User: A binder for the regulatory protein RecX has to cover a mostly helical site where greasy side chains lie among small polar groups and charges of both signs. How does this minibinder meet that mixture?

Target sequence: MEKTASQQEEKQPERNRTSEALNRAMALCSRTEYCISDIRQKLGSWGLEPDKAEDVIAILVKENFINEERYAGAFVRDKYRHNKWGRVKIVSMLRAKGIPTGIIDSAMSFLDDGEYRQMIKDMLLSHRKSVKAKNQYDLKGKLLRYGLSKGFESSLLYDILNDLE

Starting binder: MSRREKYKRFLELMEEYQRKGSLSPEDEKEAERLYKEIKERFENLAKELGFGTEGFSPESEERLFENIRKFNE

Predicted complex (target, then binder):
Amino acid sequence: MEKTASQQEEKQPERNRTSEALNRAMALCSRTEYCISDIRQKLGSWGLEPDKAEDVIAILVKENFINEERYAGAFVRDKYRHNKWGRVKIVSMLRAKGIPTGIIDSAMSFLDDGEYRQMIKDMLLSHRKSVKAKNQYDLKGKLLRYGLSKGFESSLLYDILNDLE
Amino acid sequence: MSRREKYKRFLELMEEYQRKGSLSPEDEKEAERLYKEIKERFENLAKELGFGTEGFSPESEERLFENIRKFNE
């Protein structure tokens, strides 16, 4: 009898926390795109039990508050346009967020190869203005390391750097 | 309109009400309809999953909508 009363009291606060978490998450997802992993982390930080967090996530996905295809598309556009990240870095971050490979591939396929290559050229030429180098070999090495840090593909970096004079 | 879009639109109307102190009659009718739809769906989901509805209305959203109802009456 004591166990039953205690269990009911615990369950009532947890049920209230679950409803509050769901409503809070619905409001967040209405204003901004979120992936499942981001919301799972927020639900945990709000004190929600893991199994209840999964119930909330299932509702958010079912009700279209979360859509990882929308999320990945927005993420790719934002990181490409604002942060000037290369494909390697964008893909790495999406994989770290648990986005399925098929969704990542679809989101990345919308980038224009010509614009992407031109962005790399522009960024290397801009960075070149501030690089101090002993010779042409040293310069290309520094530009290569810079490009790799932005997540640009090594094959594209070599190709573009070989065309620089 | 998807449920996400309904919730987003409802929040936009509540923010406009908070900023301007009023909504047009058309926007008030829209806000009332959206609130009822959102609340009904949430209550049905809560029943399906066996959790209470006491925490549904975060103070900011429900308080704002109740102010709209009070203003309309």

Expert: It uses two helices and a loop. On helix 1, the binder's R3, R4 and E15 form salt bridges with the target's E63, E33 and R31, respectively, while binder Y7 lies against target M26, A27, S30 and F65. On helix 2, F42 meets target S19 and L22, and the binder's L45 and L49 cover target I59. The loop that follows runs past target T18, S19 and N23. All structures and binding effects here, however plausible, are computed rather than measured.

User: Call the best design so far the parent. What does R4K+G52A do to it?

Expert: This mutant is predicted to bind worse. In the parent, R4 pairs with target E33 and hydrogen-bonds to the backbone of target C29, while the backbone of binder G52 bonds to target S19. The mutant cannot be placed reliably, so the fate of those contacts is unknown.

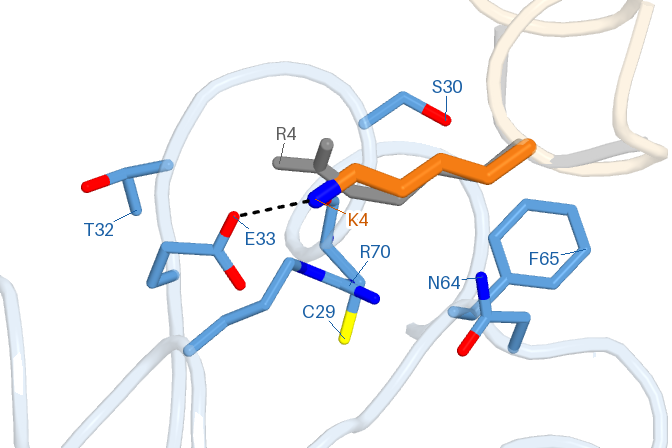
R4K near target C29, E33 and F65, with the old side chain gray, the new one orange and target residues blue. In every panel, a dashed line is a polar contact in that particular model; the text follows the consensus of the predictions, so the two can differ.

User: How about L11E+L45F+F51L?

Expert: Predicted affinity decreases sharply. The parent's L11 rests on target A27, and its L45 and F51 both reach target I59. Putting a charge against alanine and reshaping two hydrophobic contacts could each be costly, but there is no trustworthy pose to inspect.

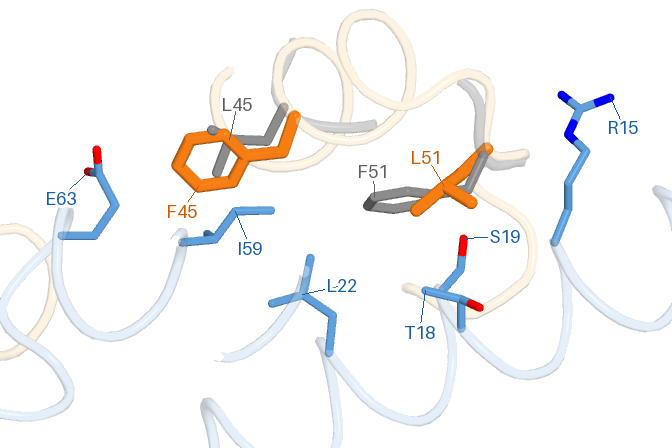
F51L and L45F beside target T18, L22, I59 and E63.

User: And F51I alone?

Expert: It scores far above the parent and takes its place. Phenylalanine touched target T18, L22 and I59, whereas isoleucine sits against T18 and S19. The backbone of binder G55 gains a hydrogen bond to target S19, and binder R4 now touches target S30. The smaller, branched side chain may let the loop settle better against the target helix.

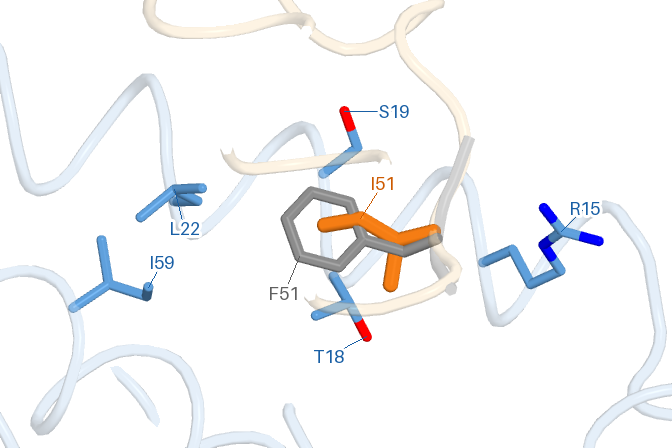
F51I among target T18, S19, L22 and I59.

User: With I51 in place, what comes of R4K+T53V?

Expert: The mutant is predicted to bind far worse. Lysine keeps the bonds to target E33 and C29, but stops packing against target R70 while remaining near its positive charge. Binder position 53 loses a faint contact with target S19, and binder G55 loses its bond there. Arginine's broad, flat tip may fit better than an amine, though the loop change could also be responsible.

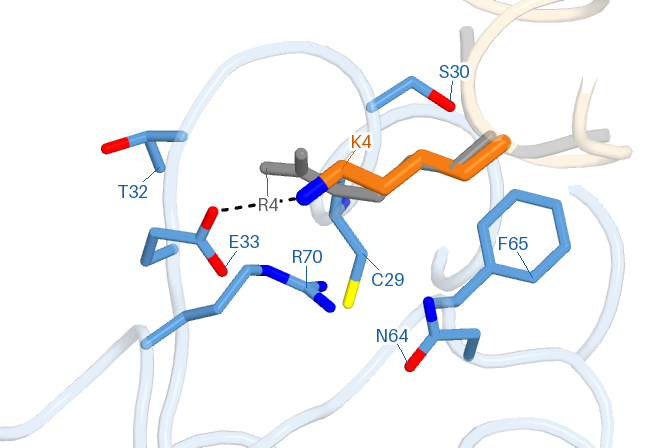
R4K with target C29, S30, E33, F65 and R70.

User: What about R4M+L11R?

Expert: It scores far below the parent, and no dependable pose emerges. Methionine cannot replace the salt bridge to target E33, and arginine at binder position 11 brings positive charge to where leucine touched target R31. Either could plausibly hurt.

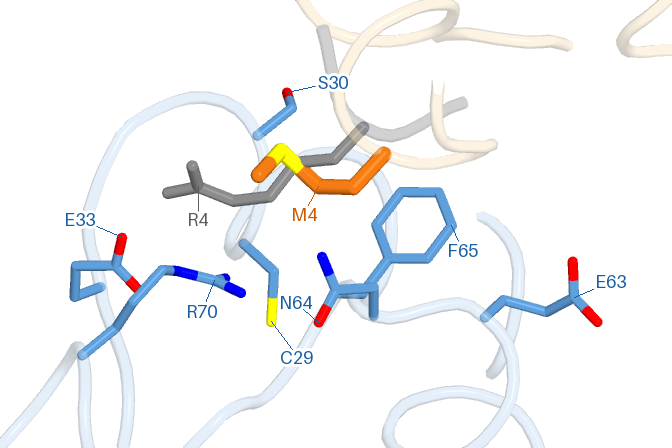
R4M near target C29, E33, F65 and R70.

User: How does L49Y+G52I+T53Q fare?

Expert: Predicted affinity decreases. Binder Y49 keeps target I59 but loses D55, and binder Q53 makes no lasting contact. At binder position 52, isoleucine leans on target R15 and S19 but lacks glycine's backbone hydrogen bond to S19, which may be a poor trade.

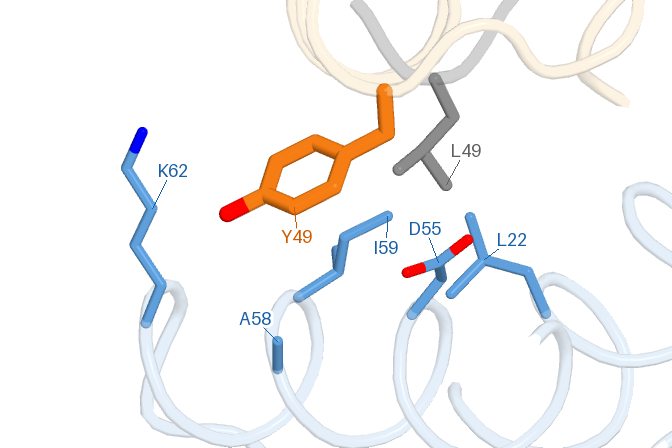
L49Y beside target D55, I59 and K62.

User: What happens with R4I+G55R+P58Y?

Expert: This one is predicted to bind far worse, and its placement is uncertain. Isoleucine cannot pair with target E33 as arginine did, and replacing binder G55 may strain a backbone that bonded to target S19. The binder's P58 only grazed target N23, and the effect of changing it cannot be separated from the rest.

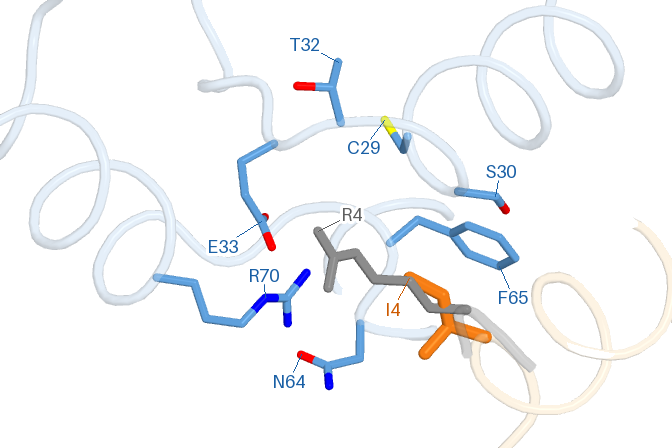
R4I among target C29, E33, F65 and R70.

User: And R4N+E54L?

Expert: Predicted affinity decreases greatly. The short asparagine only brushes target E63, N64 and F65, leaving the bonds to C29 and E33 unmade, while binder position 54 stays peripheral. The binder shifts, and its Y7 loses a hydrogen bond to target N23. This suggests that binder R4 helps hold helix 1 in register.

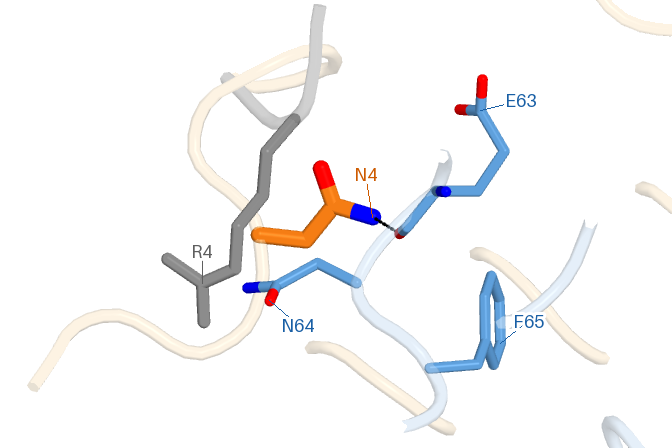
R4N near target E63, N64 and F65, with the old binder laid onto the new pose.

User: What does F42N do?

Expert: It scores far below the parent. The phenyl ring covered target S19, L22 and N23, while asparagine hardly reaches N23 and M26. As this is the only change, the loss belongs to binder position 42, probably because a small amide buries much less of that surface.

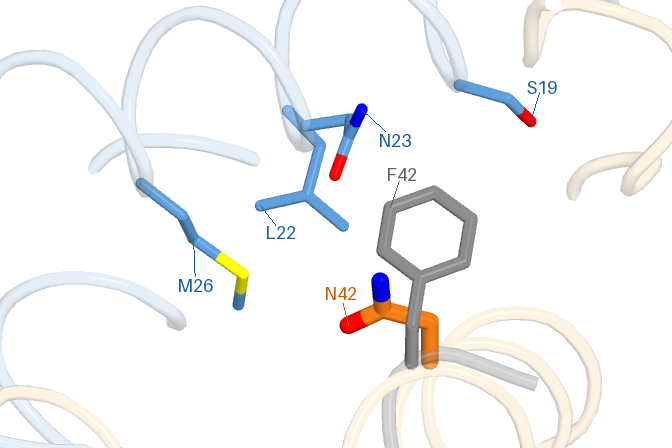
F42N facing target S19, L22, N23 and M26.

User: How about R3Q+L45R?

Expert: The mutant is predicted to bind much worse. Binder Q3 touches target E63 and F65 but gives up the salt bridge. Binder R45 forms its own bridge to target E63, yet lies against the target's hydrophobic I59 and positive K62. That setting may cost a charged group more than the new pairing returns.

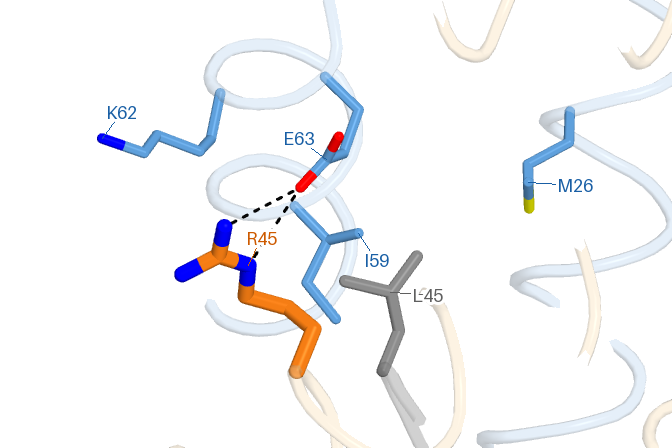
L45R beside target I59, K62 and E63.

User: What about F42E?

Expert: Predicted affinity decreases steeply, with no reliable pose to examine. A carboxylate is expensive to strip of water, so it is probably a poor substitute for a ring lying on target L22.

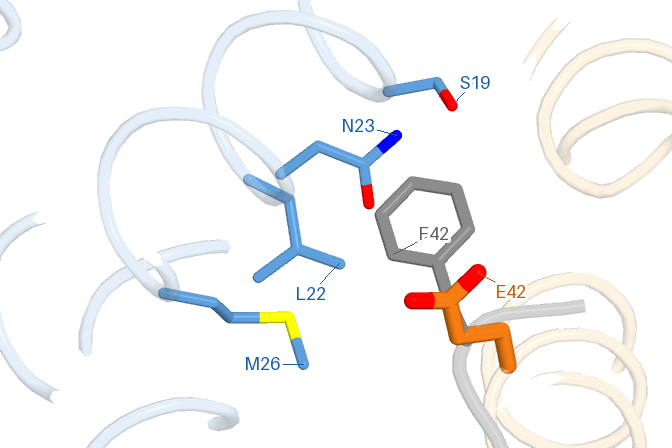
F42E with target S19, L22, N23 and M26.

User: And F42Y+E48D+L49S?

Expert: This scores far below the parent. Tyrosine keeps target L22 and adds hydrogen bonding to S19, but the shorter binder D48 loses the salt bridge to target K62. Target I59 is also largely uncovered, as binder S49 scarcely reaches it and binder L45 lets go. Those losses could explain the result, so tyrosine itself cannot be judged.

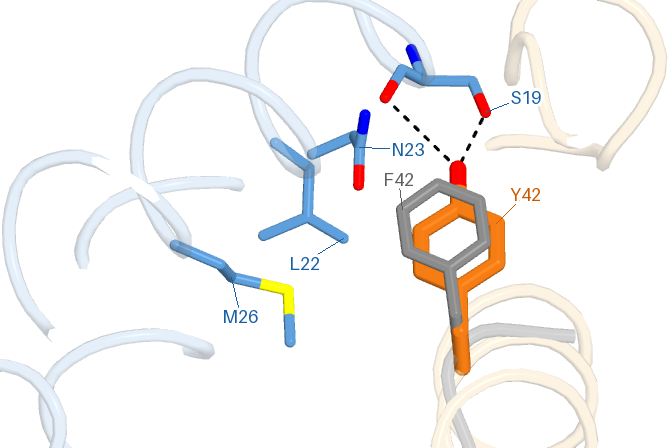
F42Y next to target S19, L22 and N23.

User: What comes of R3Y+G50E+P58Y?

Expert: It is predicted to bind better and becomes the parent. Binder Y3 trades the salt bridge with target E63 for packing across M26, E63 and F65, while binder R41 still pairs with that glutamate. Binder Y58 lies against target N23 and hydrogen-bonds to it, where proline hardly made contact. Binder E50 keeps glycine's backbone bond to target R15. Either tyrosine could contribute, but no change is isolated.

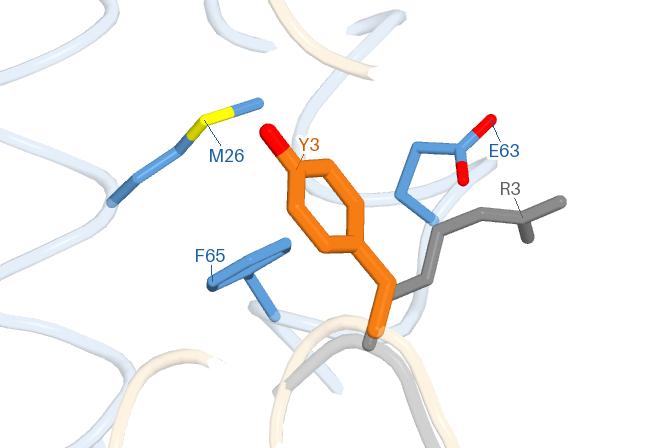
R3Y against target M26, E63 and F65.

User: On that parent, what does R41Y do?

Expert: Predicted affinity decreases sharply. Tyrosine touches target E63 and hydrogen-bonds to it, but the salt bridge is gone, as is the one between binder E48 and target K62. With binder position 3 already neutral, target E63 probably misses having a positive partner.

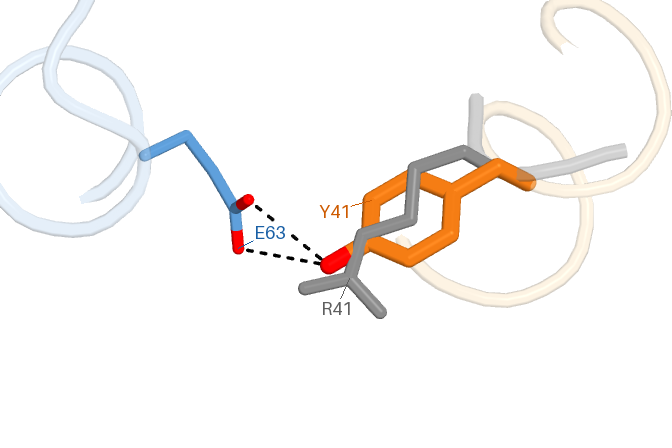
R41Y beside target E63.

User: How does K8L+E15W+G52Y compare?

Expert: It scores far below the parent. Binder L8 still touches target S30, but tryptophan forfeits the salt bridge to target R31, and tyrosine exchanges the backbone bond to target S19 for contact with R15. The binder moves, and its R4 and Y7 lose their hydrogen bonds to target C29 and N23. Releasing polar contacts at both ends may let it slide.

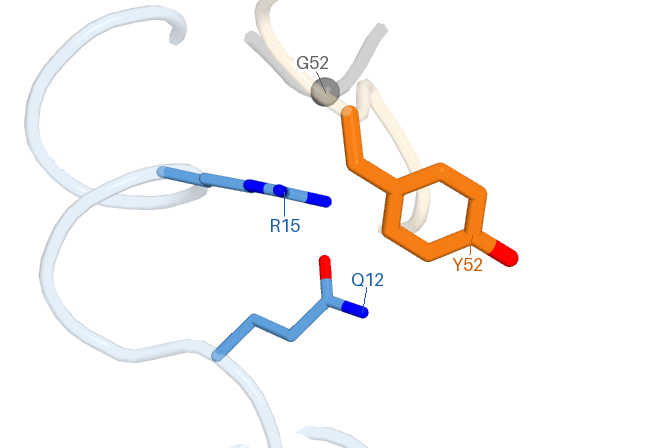
G52Y near target Q12 and R15, with the old binder laid onto the new pose.

User: What about Y7H+I51Q?

Expert: The mutant is predicted to bind worse. Histidine retains target M26 and F65 but loses A27, S30 and the hydrogen bond to N23. Glutamine finds no stable contact where isoleucine met target R15, T18 and S19. Both changes reduce packing, so they may share the cost.

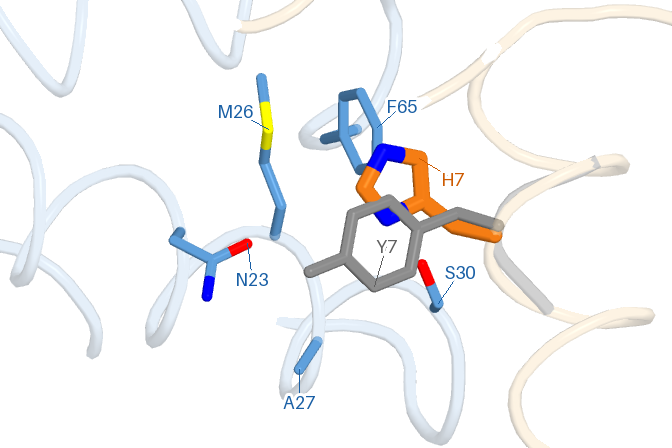
Y7H among target N23, M26, A27, S30 and F65.

User: And R41G+F56R?

Expert: Predicted affinity decreases. Glycine removes the salt bridge to target E63 and may loosen helix 2, while arginine loses phenylalanine's light touch on target S19 and N23. The pose shifts, with binder R4 bonding to the backbone of target N64 instead of C29.

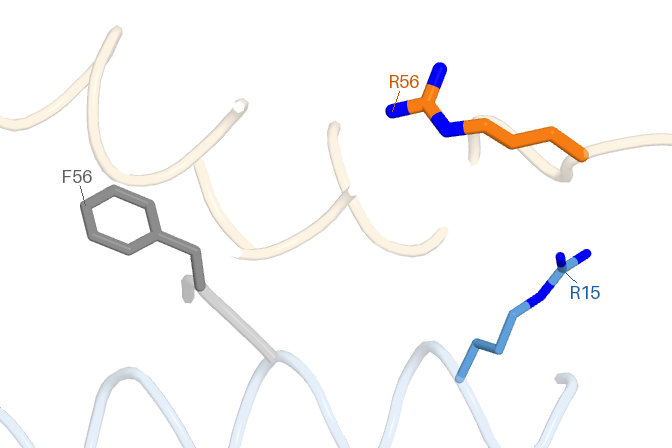
F56R near target R15, with the old binder laid onto the new pose.

User: What happens with Y3R+R41V?

Expert: It scores above the parent, and both changes are kept. Binder R3 restores its salt bridge to target E63 and touches F65, while binder V41 only skims target M26. Binder L45 gains contact with that methionine, although binder Y7 loses its bond to target N23. One reading is that position 41 can give up its charge once position 3 supplies one.

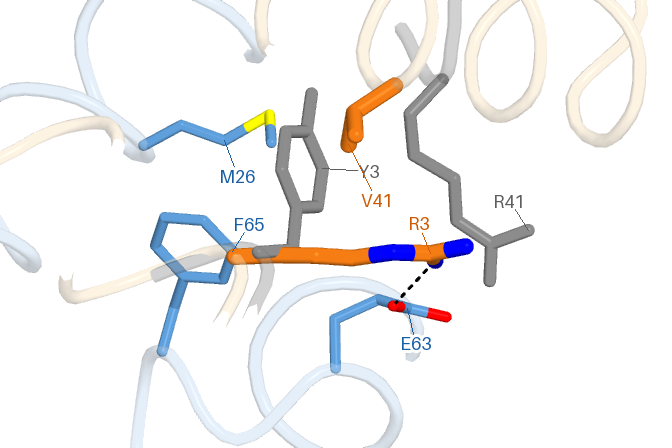
Y3R and R41V with target M26, E63 and F65.

User: How about E48I+E54L?

Expert: This mutant is predicted to bind far worse. Binder E48 paired with target K62 and rested on I59, whereas isoleucine keeps only a glancing contact with I59. Binder position 54 is marginal either way, and binder Y7 regains its bond to target N23. The lost salt bridge is a likely cause, though removing two negative charges may matter more broadly.

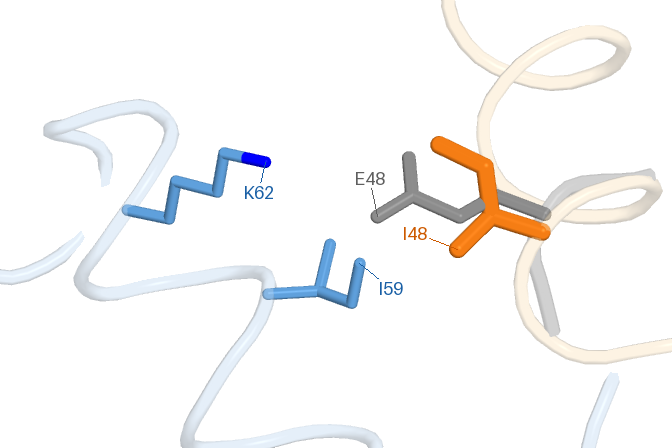
E48I beside target I59 and K62.

User: Which design ranks highest overall?

Expert: The one carrying R41V+G50E+F51I+P58Y, with position 3 back at arginine. It is predicted to bind far better than the start, and its interface is modelled with confidence.

Its sequence: MSRREKYKRFLELMEEYQRKGSLSPEDEKEAERLYKEIKEVFENLAKELEIGTEGFSYESEERLFENIRKFNE

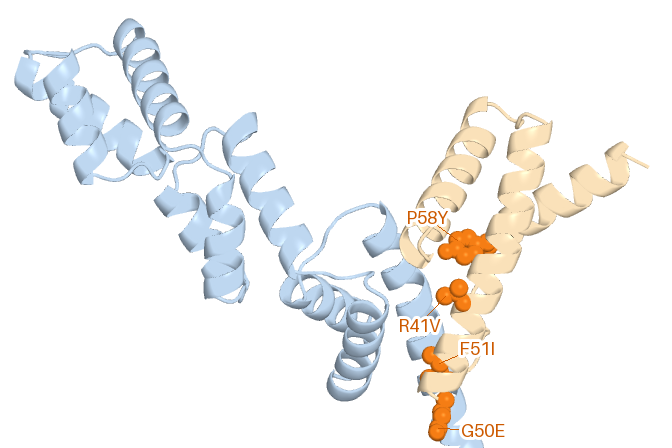
The whole final complex, with the target pale blue, the binder pale orange and side chains that differ from the start as orange spheres.

User: So what does this target want from a binder?

Expert: The predictions favor a hydrophobic center bordered by matched charges. The clearest evidence comes from single changes, which support the binder's F42 over target L22 and N23, and its compact I51 against target T18 and S19. Target E63 appears to want an arginine partner, from binder position 3 or 41.

Combined changes give less direct support for the rest. They favor binder R4 reaching target E33 and the C29 backbone, binder Y7 on target M26 and F65, and leucines at binder positions 11, 45 and 49. At the edges, they favor the binder's E15 and E48 opposite target R31 and K62. In the loop, they favor glycines at 52 and 55 for backbone bonds to target S19, and possibly tyrosine at 58 against target N23.

The predictions argue against replacing binder R4, putting a small polar or acidic residue at 42, charging the packing leucines, crowding those two loop glycines, or leaving the target's E63 or K62 without an opposite charge.